# Fitting an antibody to a Paenibacillus NTF2-family protein

The target is a nuclear transport factor 2 (NTF2) family protein from Paenibacillus, or possibly one domain of it.

Target sequence: MVDVQLFLRRYNEVWNEPDAERRRRRIAELWTEEGAHYMETNAFVGHVAIEDRIRSTYERYVGTGEYIFEIDSSFNYHHDAVRLRWFMVPQSGGNVVAAGTVFILLDQYGRIQTDYQFSDAI

The binder is an antibody Fv, starting as: VH: QVQLVQSGAEVKKPGSSVKVSCKASGGTFDNYALSWVRQAPGQGLEWMGGIESLVDFINYAQKFQGRVTITADESTSTAYMELSSLRSEDTAVYYCAREDLRPEPFEYIWGQGTMVTVSS VL: DIQMTQSPSTLSASVGDRVTITCRASRDVRNYLAWYQQKPGKAPKLLIYLASNLHSGVPSRFSGSGSGTEFTLTISSLQPDDFATYYCQQKKFPGPYTFGGGTKVEIK

Predicted structure:
């Protein structure tokens, strides 16, 4: 049985992880070898592509000390599918500057086979 | 190495719409920030809107909110800007500019520009 | 939207002069500021990114400084190729990424 709250915490942490080796390790723990991360205009398949995508996002928004990614405590889970909301918030405090929804399909071991990221209106 | 090639010049009537394309060639991009910038004759640069691909975020300058729509198609490496309800003051050169968000060297390139003339 | 105030709007100078152009942001933009050069009929060309980093291929006579709300582009010894219009742009996410009004550098 998948511990969905532990999964969500680890998923959230990887987007804010500054250490490259720890990031790679977390990605290999979270996604299957052929795991696919889809965005509305882009697709990233396999651990190398997913790591490059996450690292670029970290460096541009989080590693600057300006923002952090947070996952809403409200989520839906059934039939090995997770629907979660995320938001991008200033570290200094203030209003959310970006938000979205991720739909995640897990395998029988609780690893991501496919996740779909959508942007949302704030 | 990478080039941005924009669609050709257009002449439009007031009240119509224009859609300008911007194709990246000579390379591939999947982590980028793209901007649409216009310049009326004899005037300065004006940022219209752009895409932050890393977060699927699209933003528009307040002046253009409601009239401009920016889209992108990764499969063709092409971005689009559509401006509706055209008026004579929309006569300008429209540029796309693309920042490659991968690590060094830093790349920031401009398209050649697309002249849009709005006249009755 | 963050307003960028660029000064002067026009500057007359001779070859060899030290030229200084300033931009002021209406709110803190940290170091997320770029400088561009534009010649008539051409697309802008990036000179400086992140307030002070010289873009590849740009001559070392160009330099940028400042942070927060006050920024300066300096040309240490003006050359014939430097007669152009210069723009600053703040690039602080989430935008809008607004430009200054431009500075036309003309031959005296």

The target site centres on a helix bearing D52, R53, S56, R60 and Y61. Strands contribute hydrophobic residues such as F44, F69, M88 and V97, while loops supply acidic E40 and E66. Numbering runs sequentially along each chain, without an antibody scheme.

All structures and binding outcomes here are predictions from modelled interfaces, not measurements. Each mutant is made from, and compared with, the best design so far, called the incumbent.

## The heavy-chain loops and the target helix

Q: What does heavy-chain Y32M, in CDR-H1, do?

A: It underperforms in silico. Tyrosine only grazes target T41, and methionine makes no lasting contact, though heavy-chain D30 gains a backbone hydrogen bond to target N42. These contacts do not explain the decline.

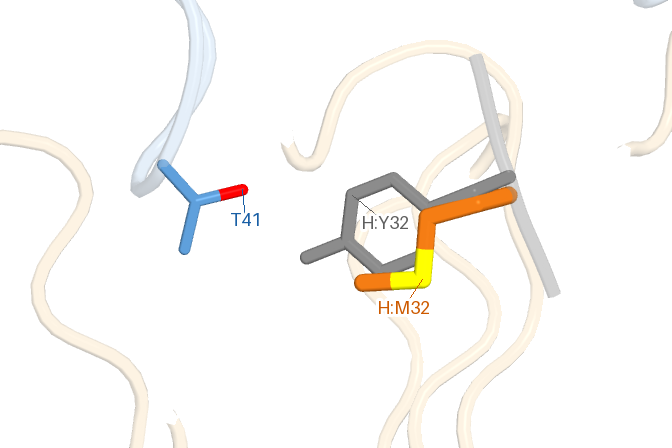
Heavy-chain Y32M beside target T41, with the old side chain gray, the new one orange and target residues blue. These views use one predicted model apiece and draw its polar contacts as dashes; the description keeps to bonds found in a majority of the models.

Q: How does heavy-chain L54H, in CDR-H2, fare?

A: By the model, it is far less likely to bind. Leucine lies against target S56, T57, R60 and Y61, its backbone hydrogen-bonded to R53. The mutant cannot be placed reliably, suggesting that a polar ring suits this spot poorly.

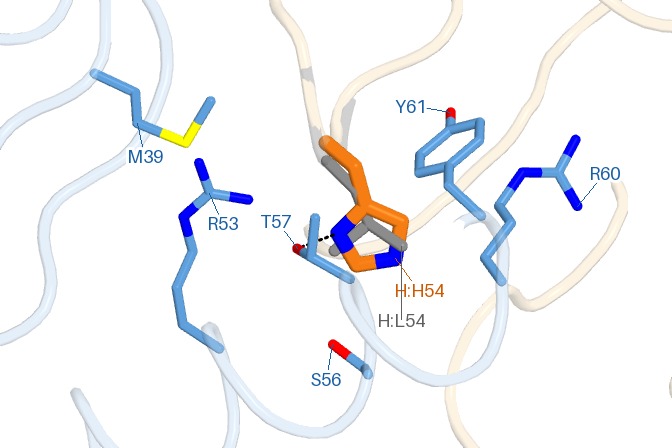
Heavy-chain L54H among target R53, S56, T57, R60 and Y61.

Q: What about heavy-chain P103R, in CDR-H3?

A: This mutant underperforms in silico. Proline rests on target R55, whereas arginine finds no steady partner. Heavy-chain R102 gains a backbone hydrogen bond to R55, but heavy-chain E99 loses its salt bridge to target R60, and light-chain R30 its hydrogen bond to target T64. Added positive charge may sit badly beside this arginine-rich helix.

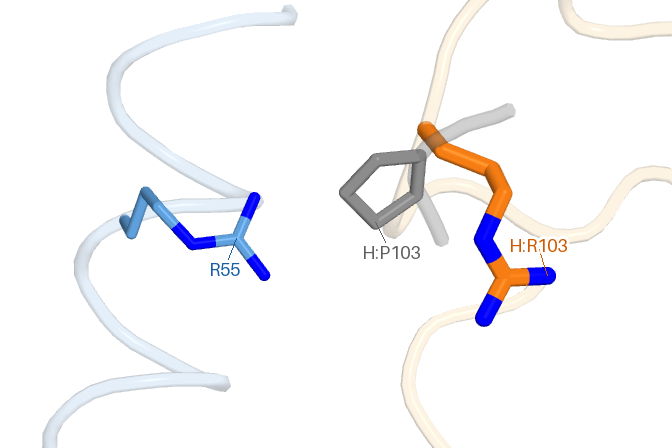
Heavy-chain P103R beside target R55.

Q: What happens when heavy-chain D30S, E52M and D56L come together?

A: Binding becomes far less likely, by the model, and no reliable pose emerges. In the incumbent, heavy-chain D30 touches target F44, heavy-chain E52 makes a salt bridge with target R60 and a hydrogen bond to Y61, and heavy-chain D56 hydrogen-bonds to the target E40 backbone. Methionine and leucine cannot replace those polar bonds, but no single mutation can be blamed.

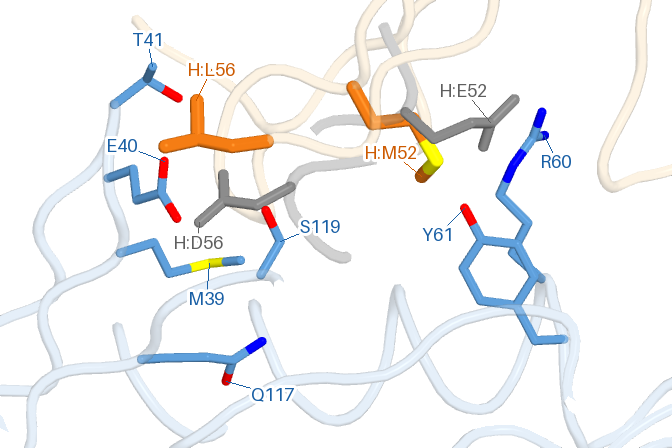
Heavy-chain D56L and E52M, laid onto the earlier pose, with target E40, R60 and Y61.

Q: What does heavy-chain N31Y do in CDR-H1?

A: It outperforms in silico and becomes the incumbent. Asparagine merely brushes the target. Tyrosine packs against target F44, D52 and S56 and hydrogen-bonds to D52 and the R53 backbone, so its longer reach and hydroxyl probably both help. Heavy-chain F57 also settles onto target A98, while heavy-chain D30 and P103 lose their packing.

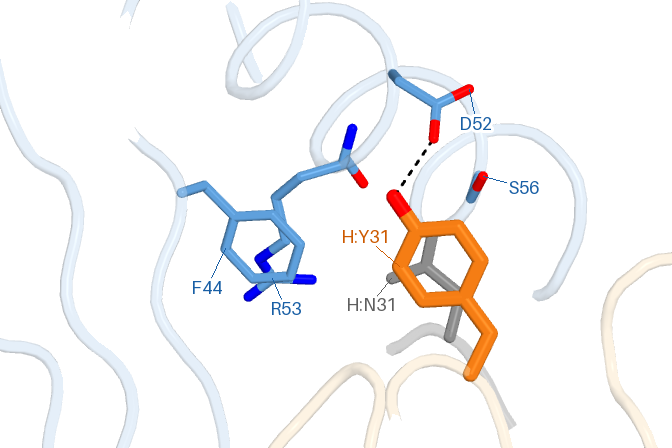
Heavy-chain N31Y with target F44, D52, R53 and S56.

## The acidic loop and the helix face

Q: How do heavy-chain F106Y and E107D fare together with light-chain Y32H?

A: The combination is more likely to bind, by the model, and all three mutations carry forward. Neither heavy-chain position holds a target contact before or after. In CDR-L1, histidine keeps tyrosine's packing and hydrogen bond with target E66, and light-chain K92 gains a salt bridge to that glutamate. The charge pairing may explain the gain, though no mutation is isolated.

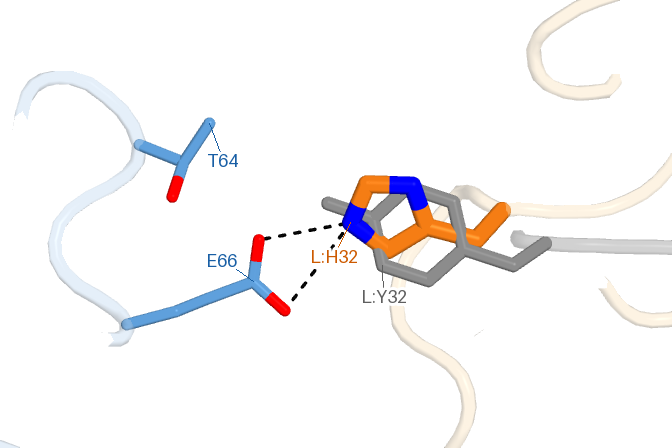
Light-chain Y32H near target T64 and E66.

Q: What follows from heavy-chain F29R, L54T and F57Y?

A: In silico, the mutant underperforms by a wide margin. Heavy-chain position 29 still only grazes target N42. Threonine hydrogen-bonds to target Y61 but gives up leucine's packing against S56 and R60, and the new tyrosine loses the packing against target A98. Despite new contacts elsewhere in CDR-H2, heavy-chain E99 loses its salt bridge to target R60. A looser hold on the helix is a plausible cause.

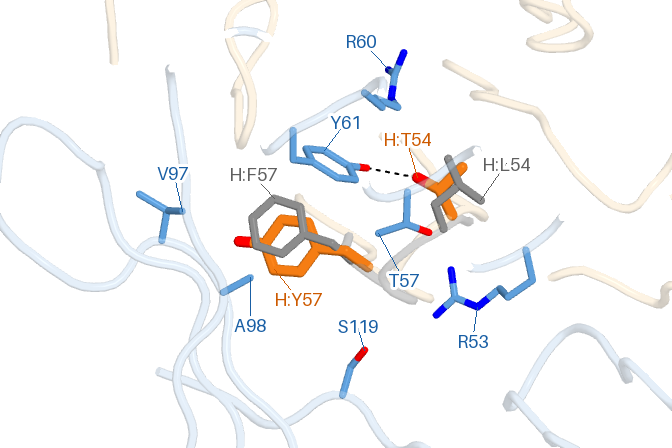
Heavy-chain L54T and F57Y with target R60, Y61, V97 and A98.

Q: Does heavy-chain P103N change the prediction?

A: Yes, the model makes it less likely to bind. Proline now only skims target R55, S56 and E59, and asparagine has no steady contact. So small a contact change leaves the result unexplained.

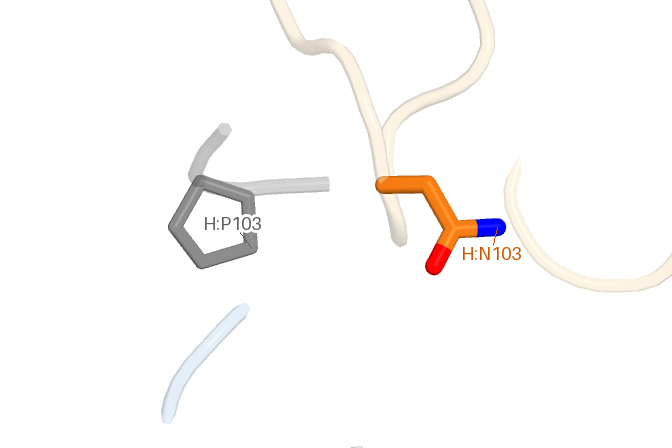
Heavy-chain P103N, with the old binder laid onto the new pose and no target residue close enough to draw.

Q: How does heavy-chain Y31W compare?

A: It underperforms heavily in silico. Tryptophan packs against target F44, D52 and R53, but tyrosine's hydrogen bonds and its packing against S56 disappear. An aromatic ring alone seems insufficient here.

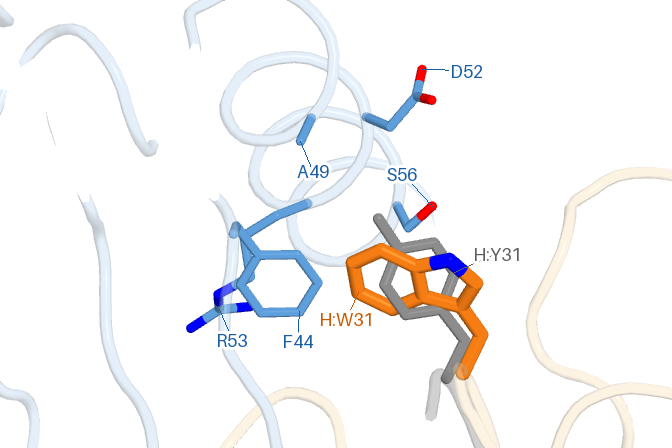
Heavy-chain Y31W with target F44, D52, R53 and S56.

## Around the heavy-chain footprint

Q: What does heavy-chain F57H, in CDR-H2, do?

A: It roughly ties in silico, so the incumbent stays. Phenylalanine's packing against target A98 gives way to light touches on V97 and A98, suggesting that this packing contributes little.

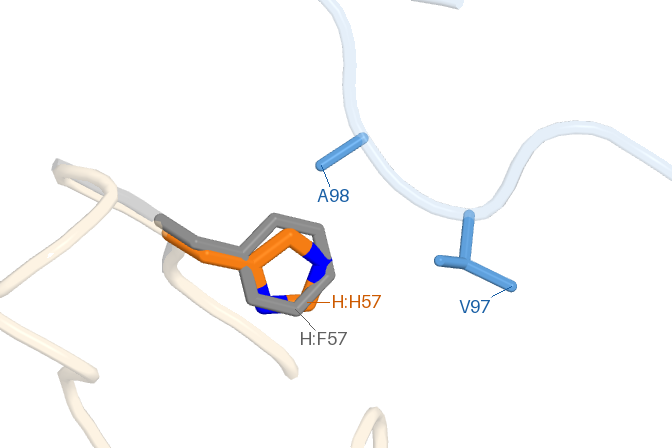
Heavy-chain F57H beside target V97 and A98.

Q: And heavy-chain P103S?

A: By the model, it is about as likely to bind, and it is not kept. Serine loses proline's faint contacts with target R55, S56 and E59. Proline's rigidity thus seems dispensable, and small size may matter more, given the arginine and asparagine results.

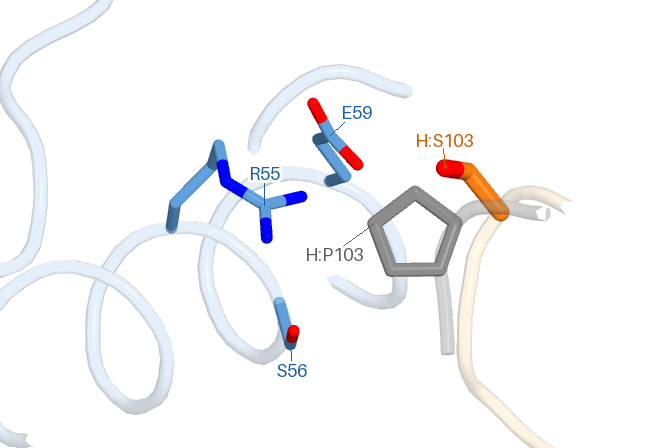
Heavy-chain P103S near target R55, S56 and E59.

Q: What comes of heavy-chain E52Q, S53L and F57L together?

A: The mutant is far less likely to bind, by the model, and its pose changes. Neutral glutamine loses glutamate's bonds to target R60 and Y61. Heavy-chain L53 makes a backbone hydrogen bond to target R53, where serine only grazed M39, and heavy-chain L57 leaves target A98. The lost charge is a reasonable suspect, but it is not tested alone.

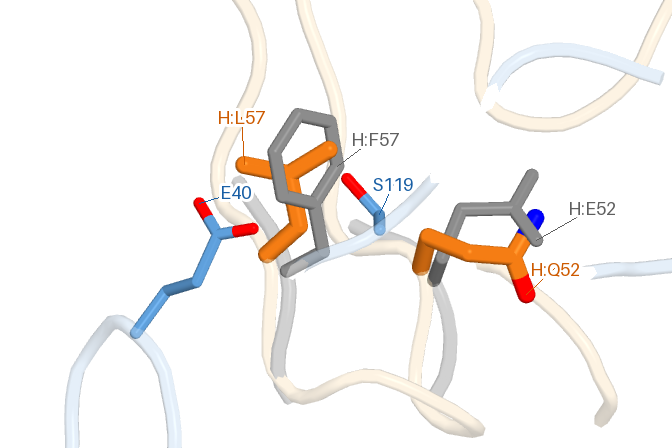
Heavy-chain F57L and E52Q with target E40 and S119, the old binder laid onto the new pose.

Q: What is the effect of heavy-chain F29Q, in CDR-H1?

A: In silico it comes out about level, leaving the incumbent in place. A faint contact with target N42 vanishes, while heavy-chain D30 packs there instead. The phenylalanine ring appears to offer the interface little.

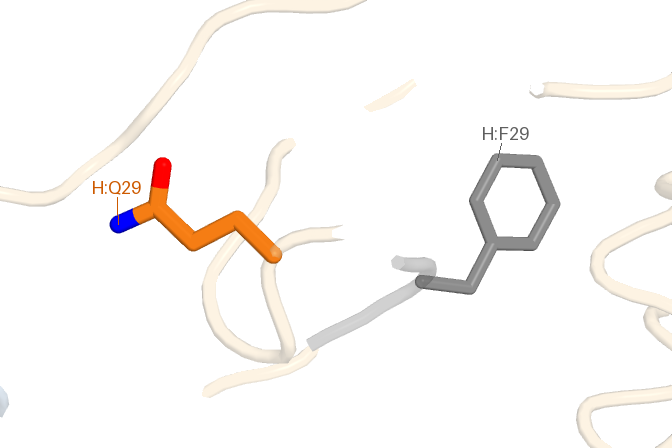
Heavy-chain F29Q, with the old binder laid onto the new pose and no target residue near enough to show.

Q: How about heavy-chain D30N and F57M with light-chain R30S?

A: The modelled likelihood of binding hardly moves, and none is kept. Asparagine packs against target N42, which aspartate only brushed, and methionine merely skims target A98. Serine loses arginine's hydrogen bond to the target T64 backbone and most contact with E66, while heavy-chain V55 slips off target F69. These changes may be minor or may offset each other.

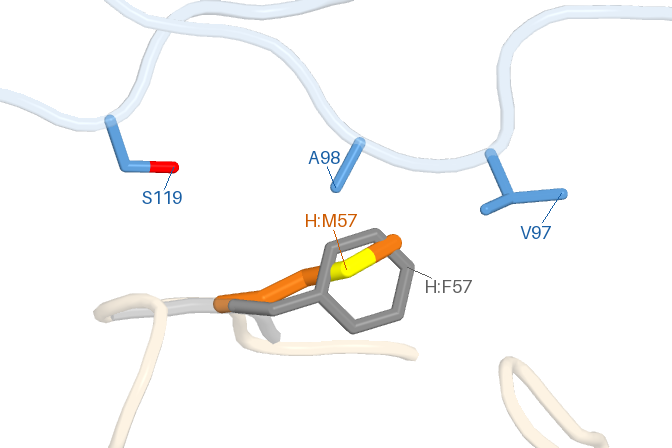
Heavy-chain F57M with target V97, A98 and S119.

Q: What does heavy-chain Y32H do?

A: It underperforms in silico. Tyrosine has no steady target contact in this incumbent. Histidine grazes target S56, and heavy-chain F57 loses its packing against target A98. Since methionine also does worse, tyrosine may support the loop's shape.

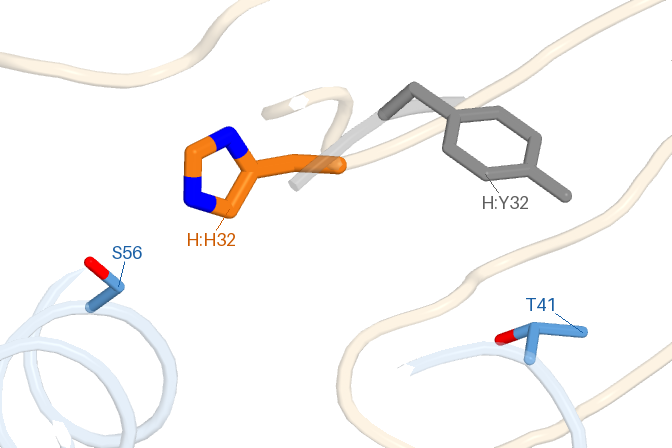
Heavy-chain Y32H with target T41 and S56.

## The hydrophobic patch around target Y61 and M88

Q: How does heavy-chain V55I, in CDR-H2, fare?

A: It is more likely to bind, by the model, and becomes the incumbent. Isoleucine keeps valine's contacts with target Y61 and F69 and also reaches M88. Its extra carbon probably fills spare hydrophobic space while preserving the branched shape.

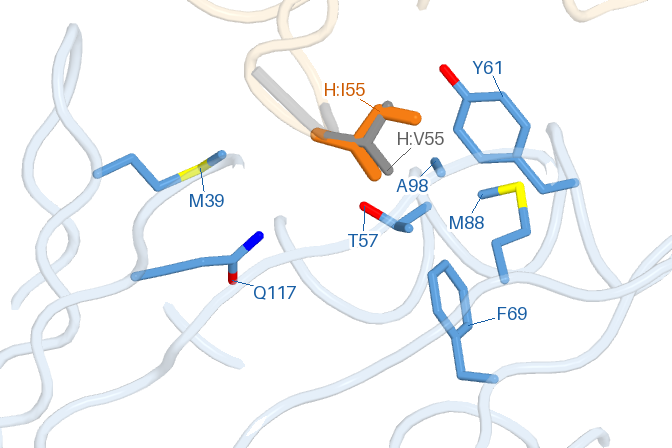
Heavy-chain V55I among target Y61, F69 and M88.

Q: How does light-chain F93W, in CDR-L3, fare?

A: It greatly underperforms in silico. Tryptophan keeps phenylalanine's contacts with target Y61, Y67, M88 and V97 and adds A98. Although other contacts form, heavy-chain I55, heavy-chain F57 and light-chain P94 lose their packing against target M88, A98 and V97, respectively. The larger ring seems to crowd out its neighbours.

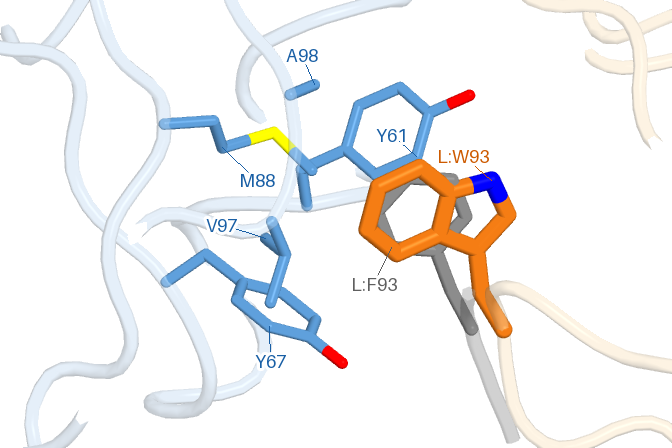
Light-chain F93W with target Y61, Y67, M88, V97 and A98.

## The whole interface

The best design carries heavy-chain N31Y, V55I, F106Y and E107D with light-chain Y32H. It far outperforms the start in silico, and its interface is predicted with confidence.

Final sequence: VH: QVQLVQSGAEVKKPGSSVKVSCKASGGTFDYYALSWVRQAPGQGLEWMGGIESLIDFINYAQKFQGRVTITADESTSTAYMELSSLRSEDTAVYYCAREDLRPEPYDYIWGQGTMVTVSS VL: DIQMTQSPSTLSASVGDRVTITCRASRDVRNHLAWYQQKPGKAPKLLIYLASNLHSGVPSRFSGSGSGTEFTLTISSLQPDDFATYYCQQKKFPGPYTFGGGTKVEIK

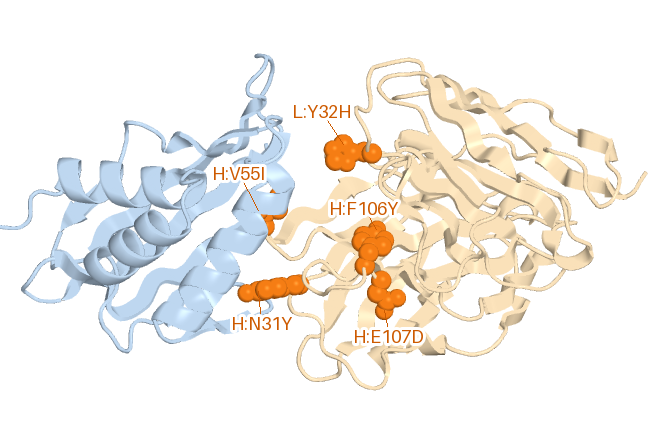
The final complex, with the target pale blue, the binder pale orange and side chains that differ from the start as orange spheres.

Along the target helix, the predictions favor tyrosine at heavy-chain 31, which both packs and hydrogen-bonds, and leucine at heavy-chain 54. On the hydrophobic patch, they favor isoleucine at heavy-chain 55 and phenylalanine at light-chain 93. The preferred design also pairs charges: heavy-chain E52 and E99 with target R60, heavy-chain R102 with target D52, and light-chain K92 with target E66.

Heavy-chain 29 and 57 tolerate some change, and heavy-chain 103 accepts proline or serine. The predictions argue against arginine or asparagine at heavy-chain 103, histidine at heavy-chain 54, methionine or histidine at heavy-chain 32, and combinations that strip acidic residues from CDR-H2. They strongly disfavor tryptophan at heavy-chain 31 or light-chain 93, where fit appears to count for more than bulk.